# Designing a minibinder for an Eggerthella DUF2442 protein

How can a small protein grip a surface that mixes acidic side chains, nonpolar patches and exposed backbone? Burying nonpolar groups pays, but every polar group stripped of water needs a new partner. This is the problem that a DUF2442 domain-containing protein from Eggerthella poses for a 66-residue minibinder.

Target sequence: MRQELLENCLVVGPKPSEPHVVAVSAEDSRHLLLEYETGERKRFDASPWFKGEFFSRLGDAEYFQRVRVIDGGMAVGWPEGQDIGPEDLYDLGVPVQ

Starting binder: GYELKVNTALYTKPDGKRIRAIEFIITIDGEKWYVRFRYDAALITEEEFERIVEERREEVIRVLEQ

A model of the two together, with the target as the first chain:
């Protein structure tokens, strides 16, 4: 497969640079535990997203717990449509056991 | 041969910027390759994004079939 397939894209080989999330849960009122298809597990602070009329909803601990994996493992999201994307989850997540 | 799957996402950065993404998952001889595109969602409509997805899909297919 050609590595320079398209100019404005990230071409990655057999292992993606941001692996897919296979499981997510709320650890507390602001942190997520993420499990990746690679076996990596990460703890992610979602509180930087808790602002604005739409996203401030995530600050409600009961609502925050309703997080699910969406978009085929690229993102996580909540029932009303709040979402967090793959690069932030992976790059800002802190590896855990 | 090859197998091609398309995945898309729409998500929000912490500063409020929204991103539309396309992921092509290409399987060749049992091995997967990933091609990803990201776009500023403020600069394209949903209809334009759908067209971009189709255009990128056709472009990927053309490269794979050469």
């Amino acid at each position: 497969m050609r590595q320079e397939l398209l100019e404005n894209c990230l071409v990655v080989g057999p292992k993606p640079s941001e692996p897919h999330v296979v499981a997510v849960s709320a650890e507390d009122s602001r942190h997520l535990l993420l499990e990746y298809e690679t076996g990596e597990r990460k703890r992610f602070d979602a509180s930087p997203w808790f602002k604005g009329e739409f996203f401030s909803r995530l600050g409600d601990a009961e609502y925050f717990q309703r997080v699910r994996v969406i978009d085929g493992g690229m993102a996580v999201g909540w029932p009303e449509g709040q979402d967090i994307g793959p690069e932030d989850l992976y790059d800002l997540g802190v590896p855990v056991q | 041969g090859y197998e091609l799957k398309v995945n898309t996402a729409l998500y929000t950065k912490p500063d409020g910027k929204r991103i539309r993404a396309i992921e092509f998952i290409i399987t060749i001889d049992g091995e997967k390759w990933y091609v990803r595109f990201r776009y500023d969602a403020a600069l394209i409509t949903e209809e334009e994004f759908e067209r971009i997805v189709e255009e990128r899909r056709e472009e990927v297919i053309r490269v794979l079939e050469q």

All structures and binding effects here are computed, not measured. Each step alters the baseline, the best design so far. Residues belong to the binder unless assigned to the target.

## Step 1: E23N + R38K

E23, in strand 2, hydrogen-bonds to target H20 and packs on target M74. R38, in strand 3, forms salt bridges with target E18 and E87. How do these substitutions affect affinity?

Result: Predicted affinity decreases sharply, and the binder cannot be placed reliably. Shorter side chains may miss their partners, though either substitution could be responsible.

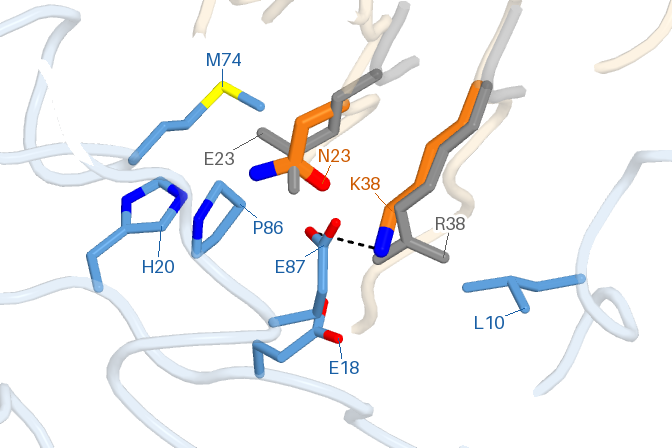
E23N and R38K near target E18, H20, M74 and E87, with old side chains gray, new ones orange and target residues blue. These views use one predicted model apiece and draw its polar contacts as dashes; the discussion ignores those that don't recur across predictions.

## Step 2: A9H + E31S + F37I

A9, in strand 1, nestles against target D71 and M74. In strand 3, E31 grazes target P14 and F37 rests on target L6 and C9. What's the verdict?

Result: Very unfavourable, with much weaker predicted binding and no dependable pose. Histidine may be too large for alanine's space.

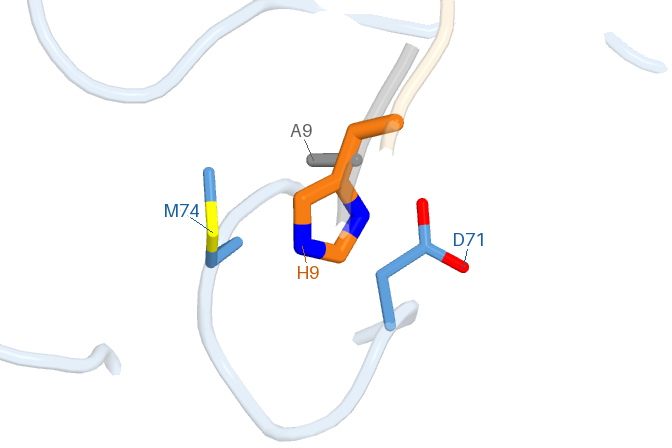
A9H beside target D71 and M74.

## Step 3: Y34I + R56Y

Y34, in strand 3, pairs its backbone with target V12 and packs on target V12 and P16. The helix residue R56 brushes target N8. Does this variant enhance binding?

Result: No, it reduces predicted binding. I34 keeps only target P16, while Y56 meets target L5 and V63 leaves it. A new salt bridge from K32 to target E37 apparently cannot offset the losses.

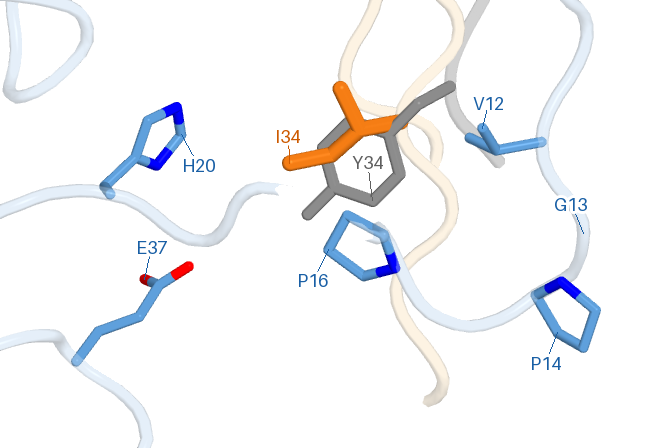
Y34I near target V12, P14 and P16.

## Step 4: Y11H + F37W

Y11, in strand 1, lies across target D83, G85, P86 and E87 and hydrogen-bonds to the last. F37 covers target L6 and C9. Is this variant a poorer binder than the baseline?

Result: Yes, it is predicted to be far poorer, with no settled pose. Histidine's smaller ring may not replace tyrosine's broad contact, though tryptophan could also contribute.

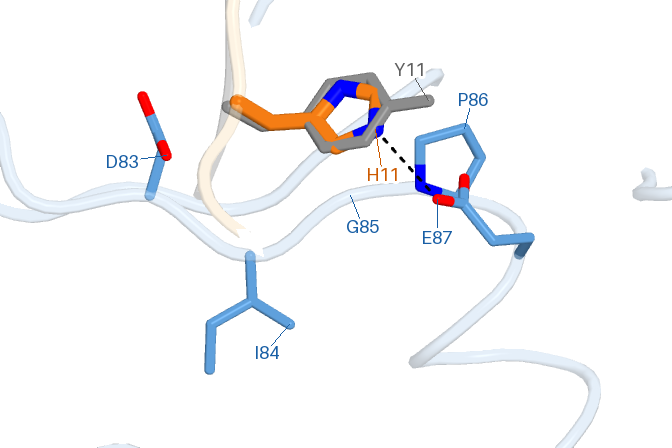
Y11H beside target residues D83 through E87.

## Step 5: L10Y + Y11R

L10 only skims target D71 and D83, while Y11 covers the patch around target P86. How does predicted affinity change?

Result: It falls steeply, and the pose is uncertain. Arginine might seem suited to the nearby acids, but ring packing may matter more here than charge.

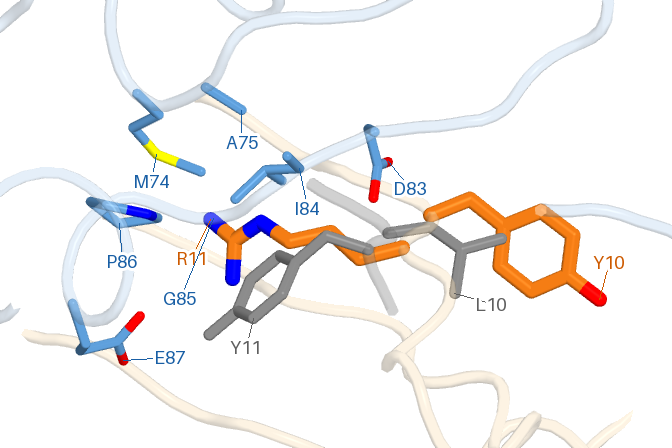
L10Y and Y11R near target M74, D83, P86 and E87.

## Step 6: A9F + R56S

A9 sits against target D71 and M74, and R56 hardly reaches target N8. What is the effect on affinity?

Result: Predicted affinity drops greatly, without a trustworthy pose. Since R56 contributes little contact, crowding at position 9 is the likelier cause.

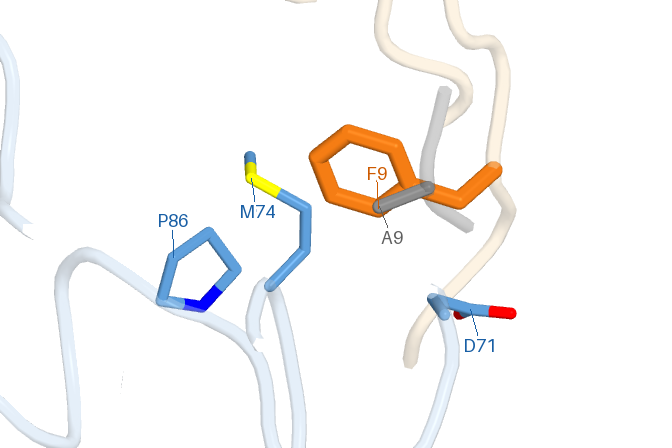
A9F near target D71, M74 and P86.

## Step 7: Y11K + E31L

Y11 spans target D83 and G85 through E87, whereas E31 just brushes target P14. What's the verdict?

Result: Strongly unfavourable in the model, which finds no convincing placement. Lysine offers neither a flat ring nor a hydroxyl, which may explain the loss.

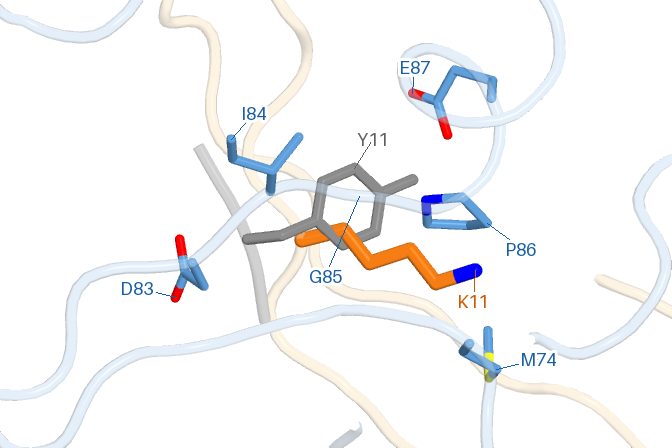
Y11K laid onto the baseline's pose, near target D83, P86 and E87.

## Step 8: L10T + P14R + R38K

L10 grazes target D71 and D83. P14, in a loop, packs on target W49 and makes a backbone hydrogen bond to target K51. R38 pairs with target E18 and E87. Does this variant enhance binding?

Result: Yes, predicted binding improves, and all three substitutions enter the baseline. R14 packs on target P48 and W49, with a backbone hydrogen bond to target D88. K38 keeps the salt bridges and packs on target E87, Y34 gains target H20, and T10 stays peripheral. The added packing may help, though credit cannot be divided. Lysine's tolerance here casts suspicion on E23N in step 1.

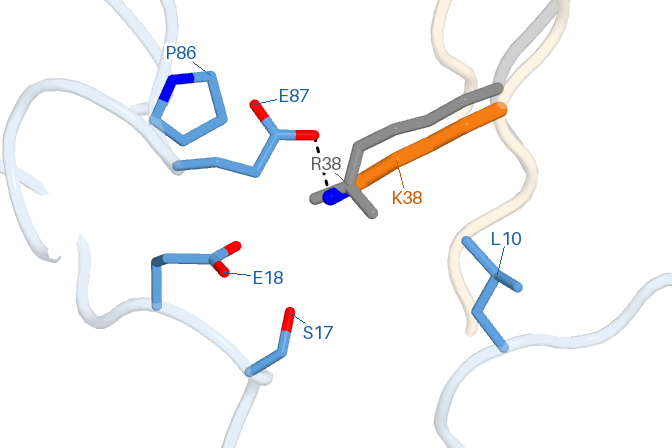
R38K near target E18 and E87.

## Step 9: T8K + E23Q

T8, in strand 1, lightly touches target D71. E23 hydrogen-bonds to target H20 and packs on it and target M74. Is this variant a poorer binder?

Result: Yes, it is predicted to be poorer. K8 adds little contact. Q23 keeps the hydrogen bond, but it and Y34 stop packing on target H20, and K38 loses target E18. Glutamate's charge may help organize this region.

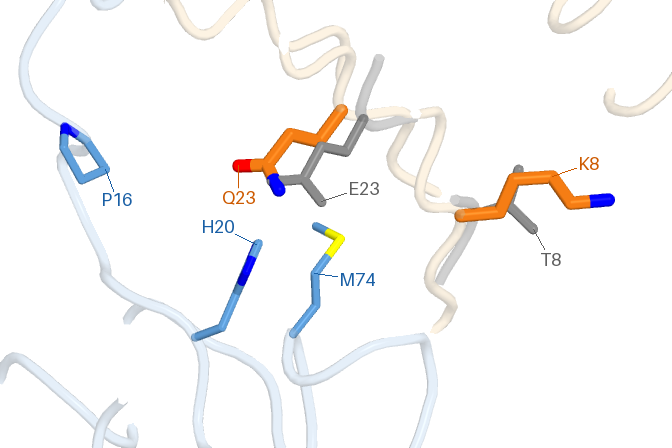
T8K and E23Q near target P16, H20 and M74.

## Step 10: Y11K + R56N

Y11 still covers the patch around target P86, and R56 now grazes target E7. How does predicted affinity change?

Result: It plunges, and no reliable pose emerges. Y11K fares equally badly alongside a different substitution, which implicates the loss of tyrosine.

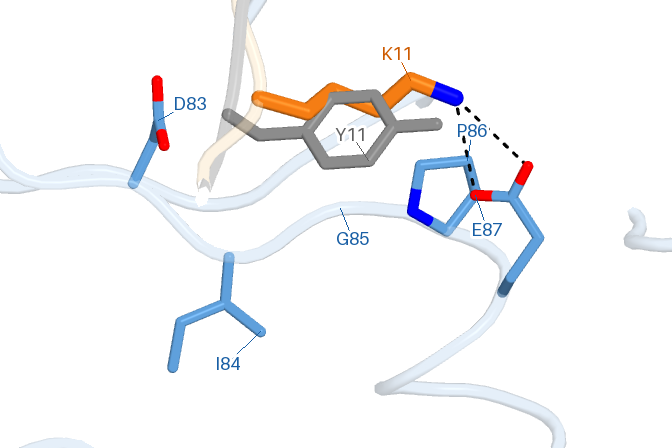
Y11K beside target D83, G85, P86 and E87.

## Step 11: A9L + R56I + L64F

A9 packs on target D71. R56 brushes target E7, and L64 has no lasting target contact. What is the effect on affinity?

Result: Predicted affinity decreases greatly. L9 touches target D71 and M74, I56 and F64 make no steady contact, and K13 loses its salt bridge to target D88. Leucine's bulk may displace strand 1.

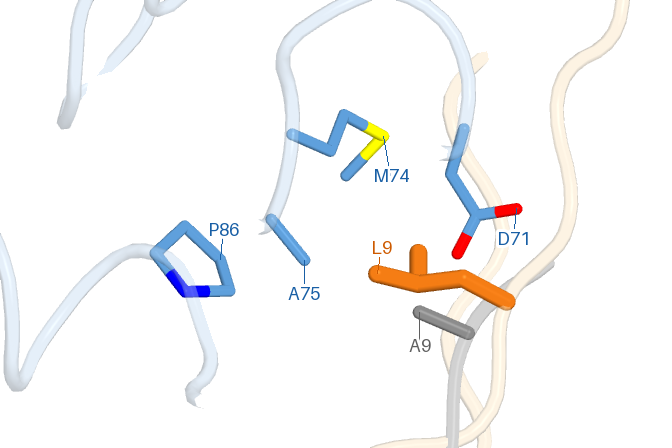
A9L near target D71 and M74.

## Step 12: A9Q + R14Y + E23S

A9 meets target D71, R14 engages target P48, W49 and D88, and E23 contacts target H20 and M74. What's the verdict?

Result: Very unfavourable, with far weaker predicted binding and an unresolved pose. Three interface positions change together, so the cause is unclear.

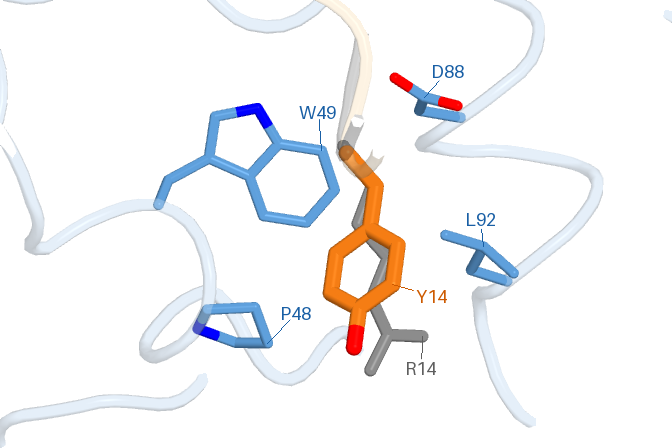
R14Y near target P48, W49 and D88.

## Step 13: K13T + I19V

K13, in strand 1, packs on target D88 and forms a salt bridge with it. I19, in strand 2, makes no persistent target contact. Does this variant enhance binding?

Result: No, predicted binding is essentially unaltered, and the baseline stays. T13 merely skims target W49 and D88, and V19 remains out of contact. Y34 also loses target H20, and K38 loses target E18. These contacts seem dispensable.

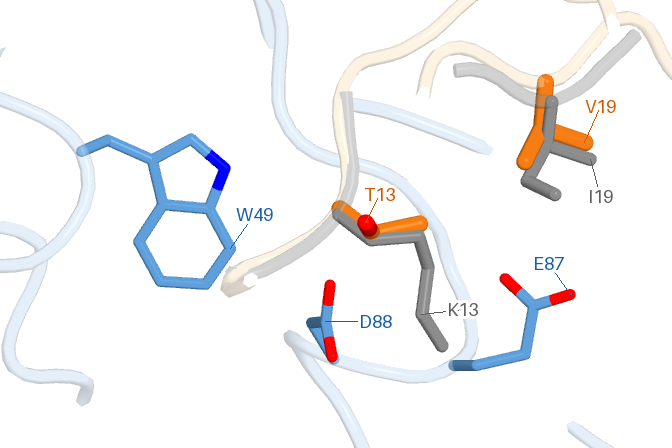
K13T and I19V, with target W49, E87 and D88.

## Step 14: T8H + Y11I

T8 grazes target D71, and Y11 lies over target P86 and its neighbours. Is this variant a poorer binder?

Result: Yes, far poorer by prediction, with no credible pose. A nonpolar side chain alone seems insufficient at position 11, although T8H may contribute.

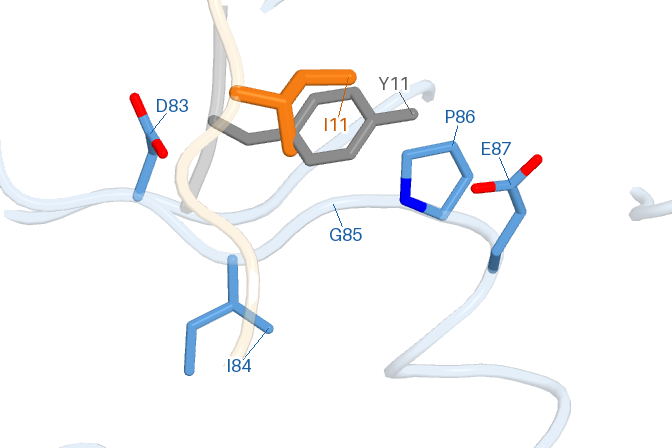
Y11I beside target residues D83 through E87.

## Step 15: R20H + A21M

Neither R20 nor A21, both in strand 2, touches the target consistently. How does predicted affinity change?

Result: It rises, and both substitutions join the baseline. M21 reaches target M74 and P86, while binder H20 stays out of contact. R36 gains a hydrogen bond to target S17, and K38 loses target E18. Flexible methionine plausibly fills a nonpolar gap that alanine leaves open.

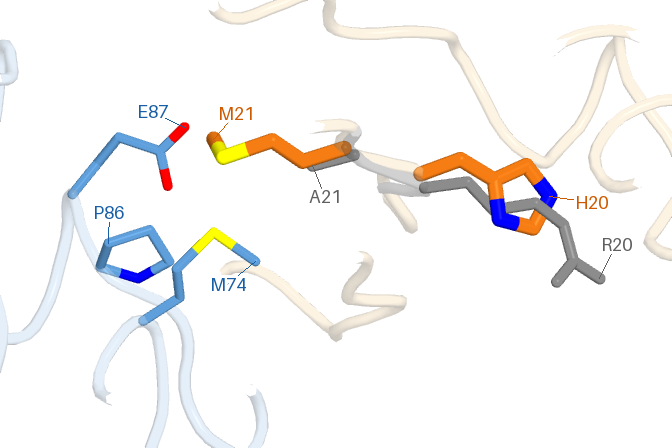
R20H and A21M, with target M74, P86 and E87.

## Step 16: M21F + R36K

M21 packs on target M74 and P86. R36, in strand 3, pairs its backbone with target L10, hydrogen-bonds to target S17 and the backbone of target E18, and forms a salt bridge with that glutamate. What is the effect on affinity?

Result: Predicted affinity decreases sharply. F21 loses target P86, and K36 loses the bond to target E18's backbone. Packing of E23 on target H20 and Y34 on target P14 also disappears. A rigid ring may fit poorly, and lysine has fewer hydrogen-bond donors than arginine.

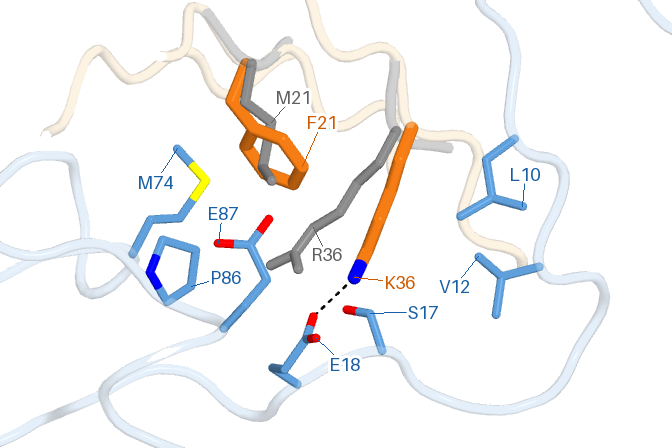
M21F and R36K near target S17, E18, M74 and P86.

## Step 17: T8E + K13E

T8 brushes target D71 and M74, and K13 forms salt bridges with target E87 and D88. What's the verdict?

Result: Unfavourable, with weaker predicted binding. E8 remains marginal, while E13 puts negative charge beside target E87. M21 loses target P86, and R36 loses target S17. Because neutral threonine is tolerated at position 13, repulsion is a likely cause.

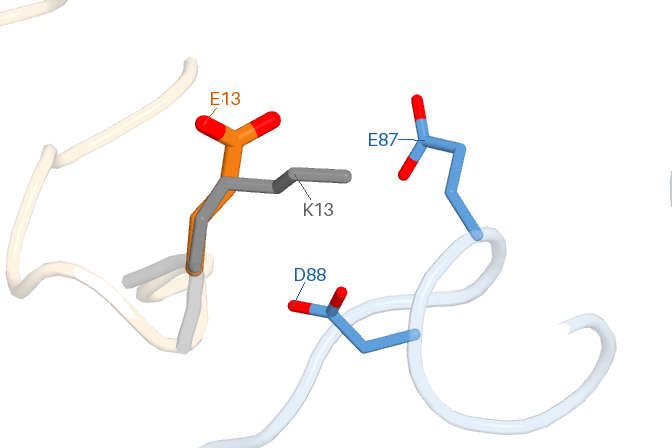
K13E near target E87 and D88.

## Step 18: N7F + Y34R + F37W

N7, in strand 1, skims target D71, G72 and M74. Y34 now pairs its backbone with target G13 and packs along target P14, K15 and P16. F37 rests on target C9. Does this variant enhance binding?

Result: No, predicted binding is about the same, so the baseline stays. F7 packs on target H20, G72 and M74. R34 trades its backbone bond and some packing for a salt bridge to target E37, and W37 only grazes target C9. Gains and losses may cancel. Tolerance of tryptophan here points toward Y11H in step 4.

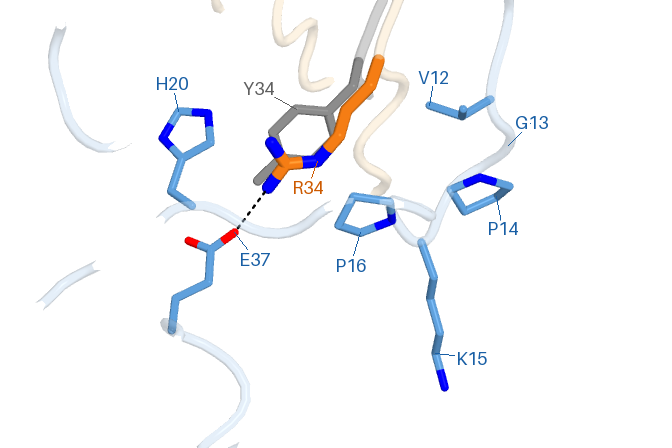
Y34R near target G13, P14, P16 and E37.

## Step 19: T10S + I19A

T10 lightly touches target D71 and D83, and I19 has no steady target contact. Is this variant a poorer binder?

Result: No, it is predicted to be better and becomes the baseline. Neither new residue gains contact. Elsewhere, R36 adds backbone pairing with target V11 and packing on target M74, Y39 meets target N8, and K13 loses its salt bridges. Smaller side chains may let the binder settle differently, but local contacts do not explain the gain.

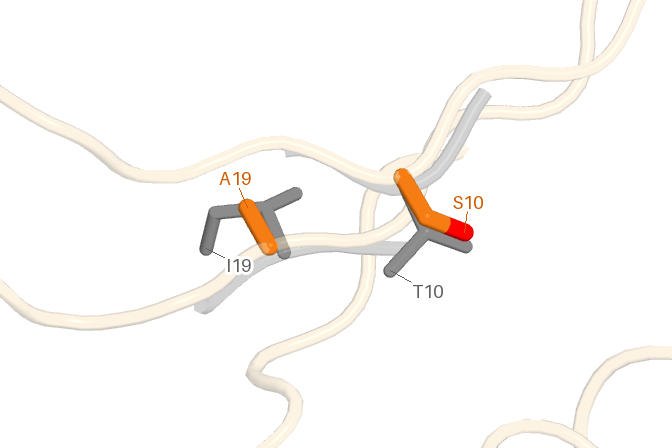
T10S and I19A, with no target residue close enough to draw.

## What this target wants

The best design carries L10S + P14R + I19A + R20H + A21M + R38K. It is predicted to bind far better than the start, with a confidently modelled interface.

Final binder: GYELKVNTASYTKRDGKRAHMIEFIITIDGEKWYVRFKYDAALITEEEFERIVEERREEVIRVLEQ

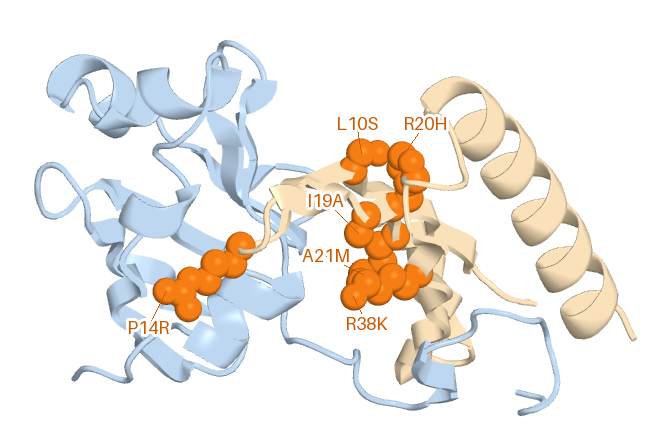
The final complex, with the target pale blue, the binder pale orange and side chains that differ from the start as orange spheres.

The predictions favor a binder whose strand 3 pairs through Y34, R36 and K38 with the target backbone between N8 and G13. They favor tyrosine at position 11 over target P86, tiny alanine at 9 against target D71 and M74, and flexible methionine at 21 between target M74 and P86. Glutamate at 23 suits target H20. Arginine at 14 packs on target P48 and W49, while arginine at 36 and lysine at 38 complement target E18 and E87. Small residues at 10 and 19 accompany the best result.

Because substitutions come in groups, these preferences are inferences. The predictions argue against enlarging A9, replacing Y11, removing E23's charge, combining M21F with R36K, or placing an acid at position 13.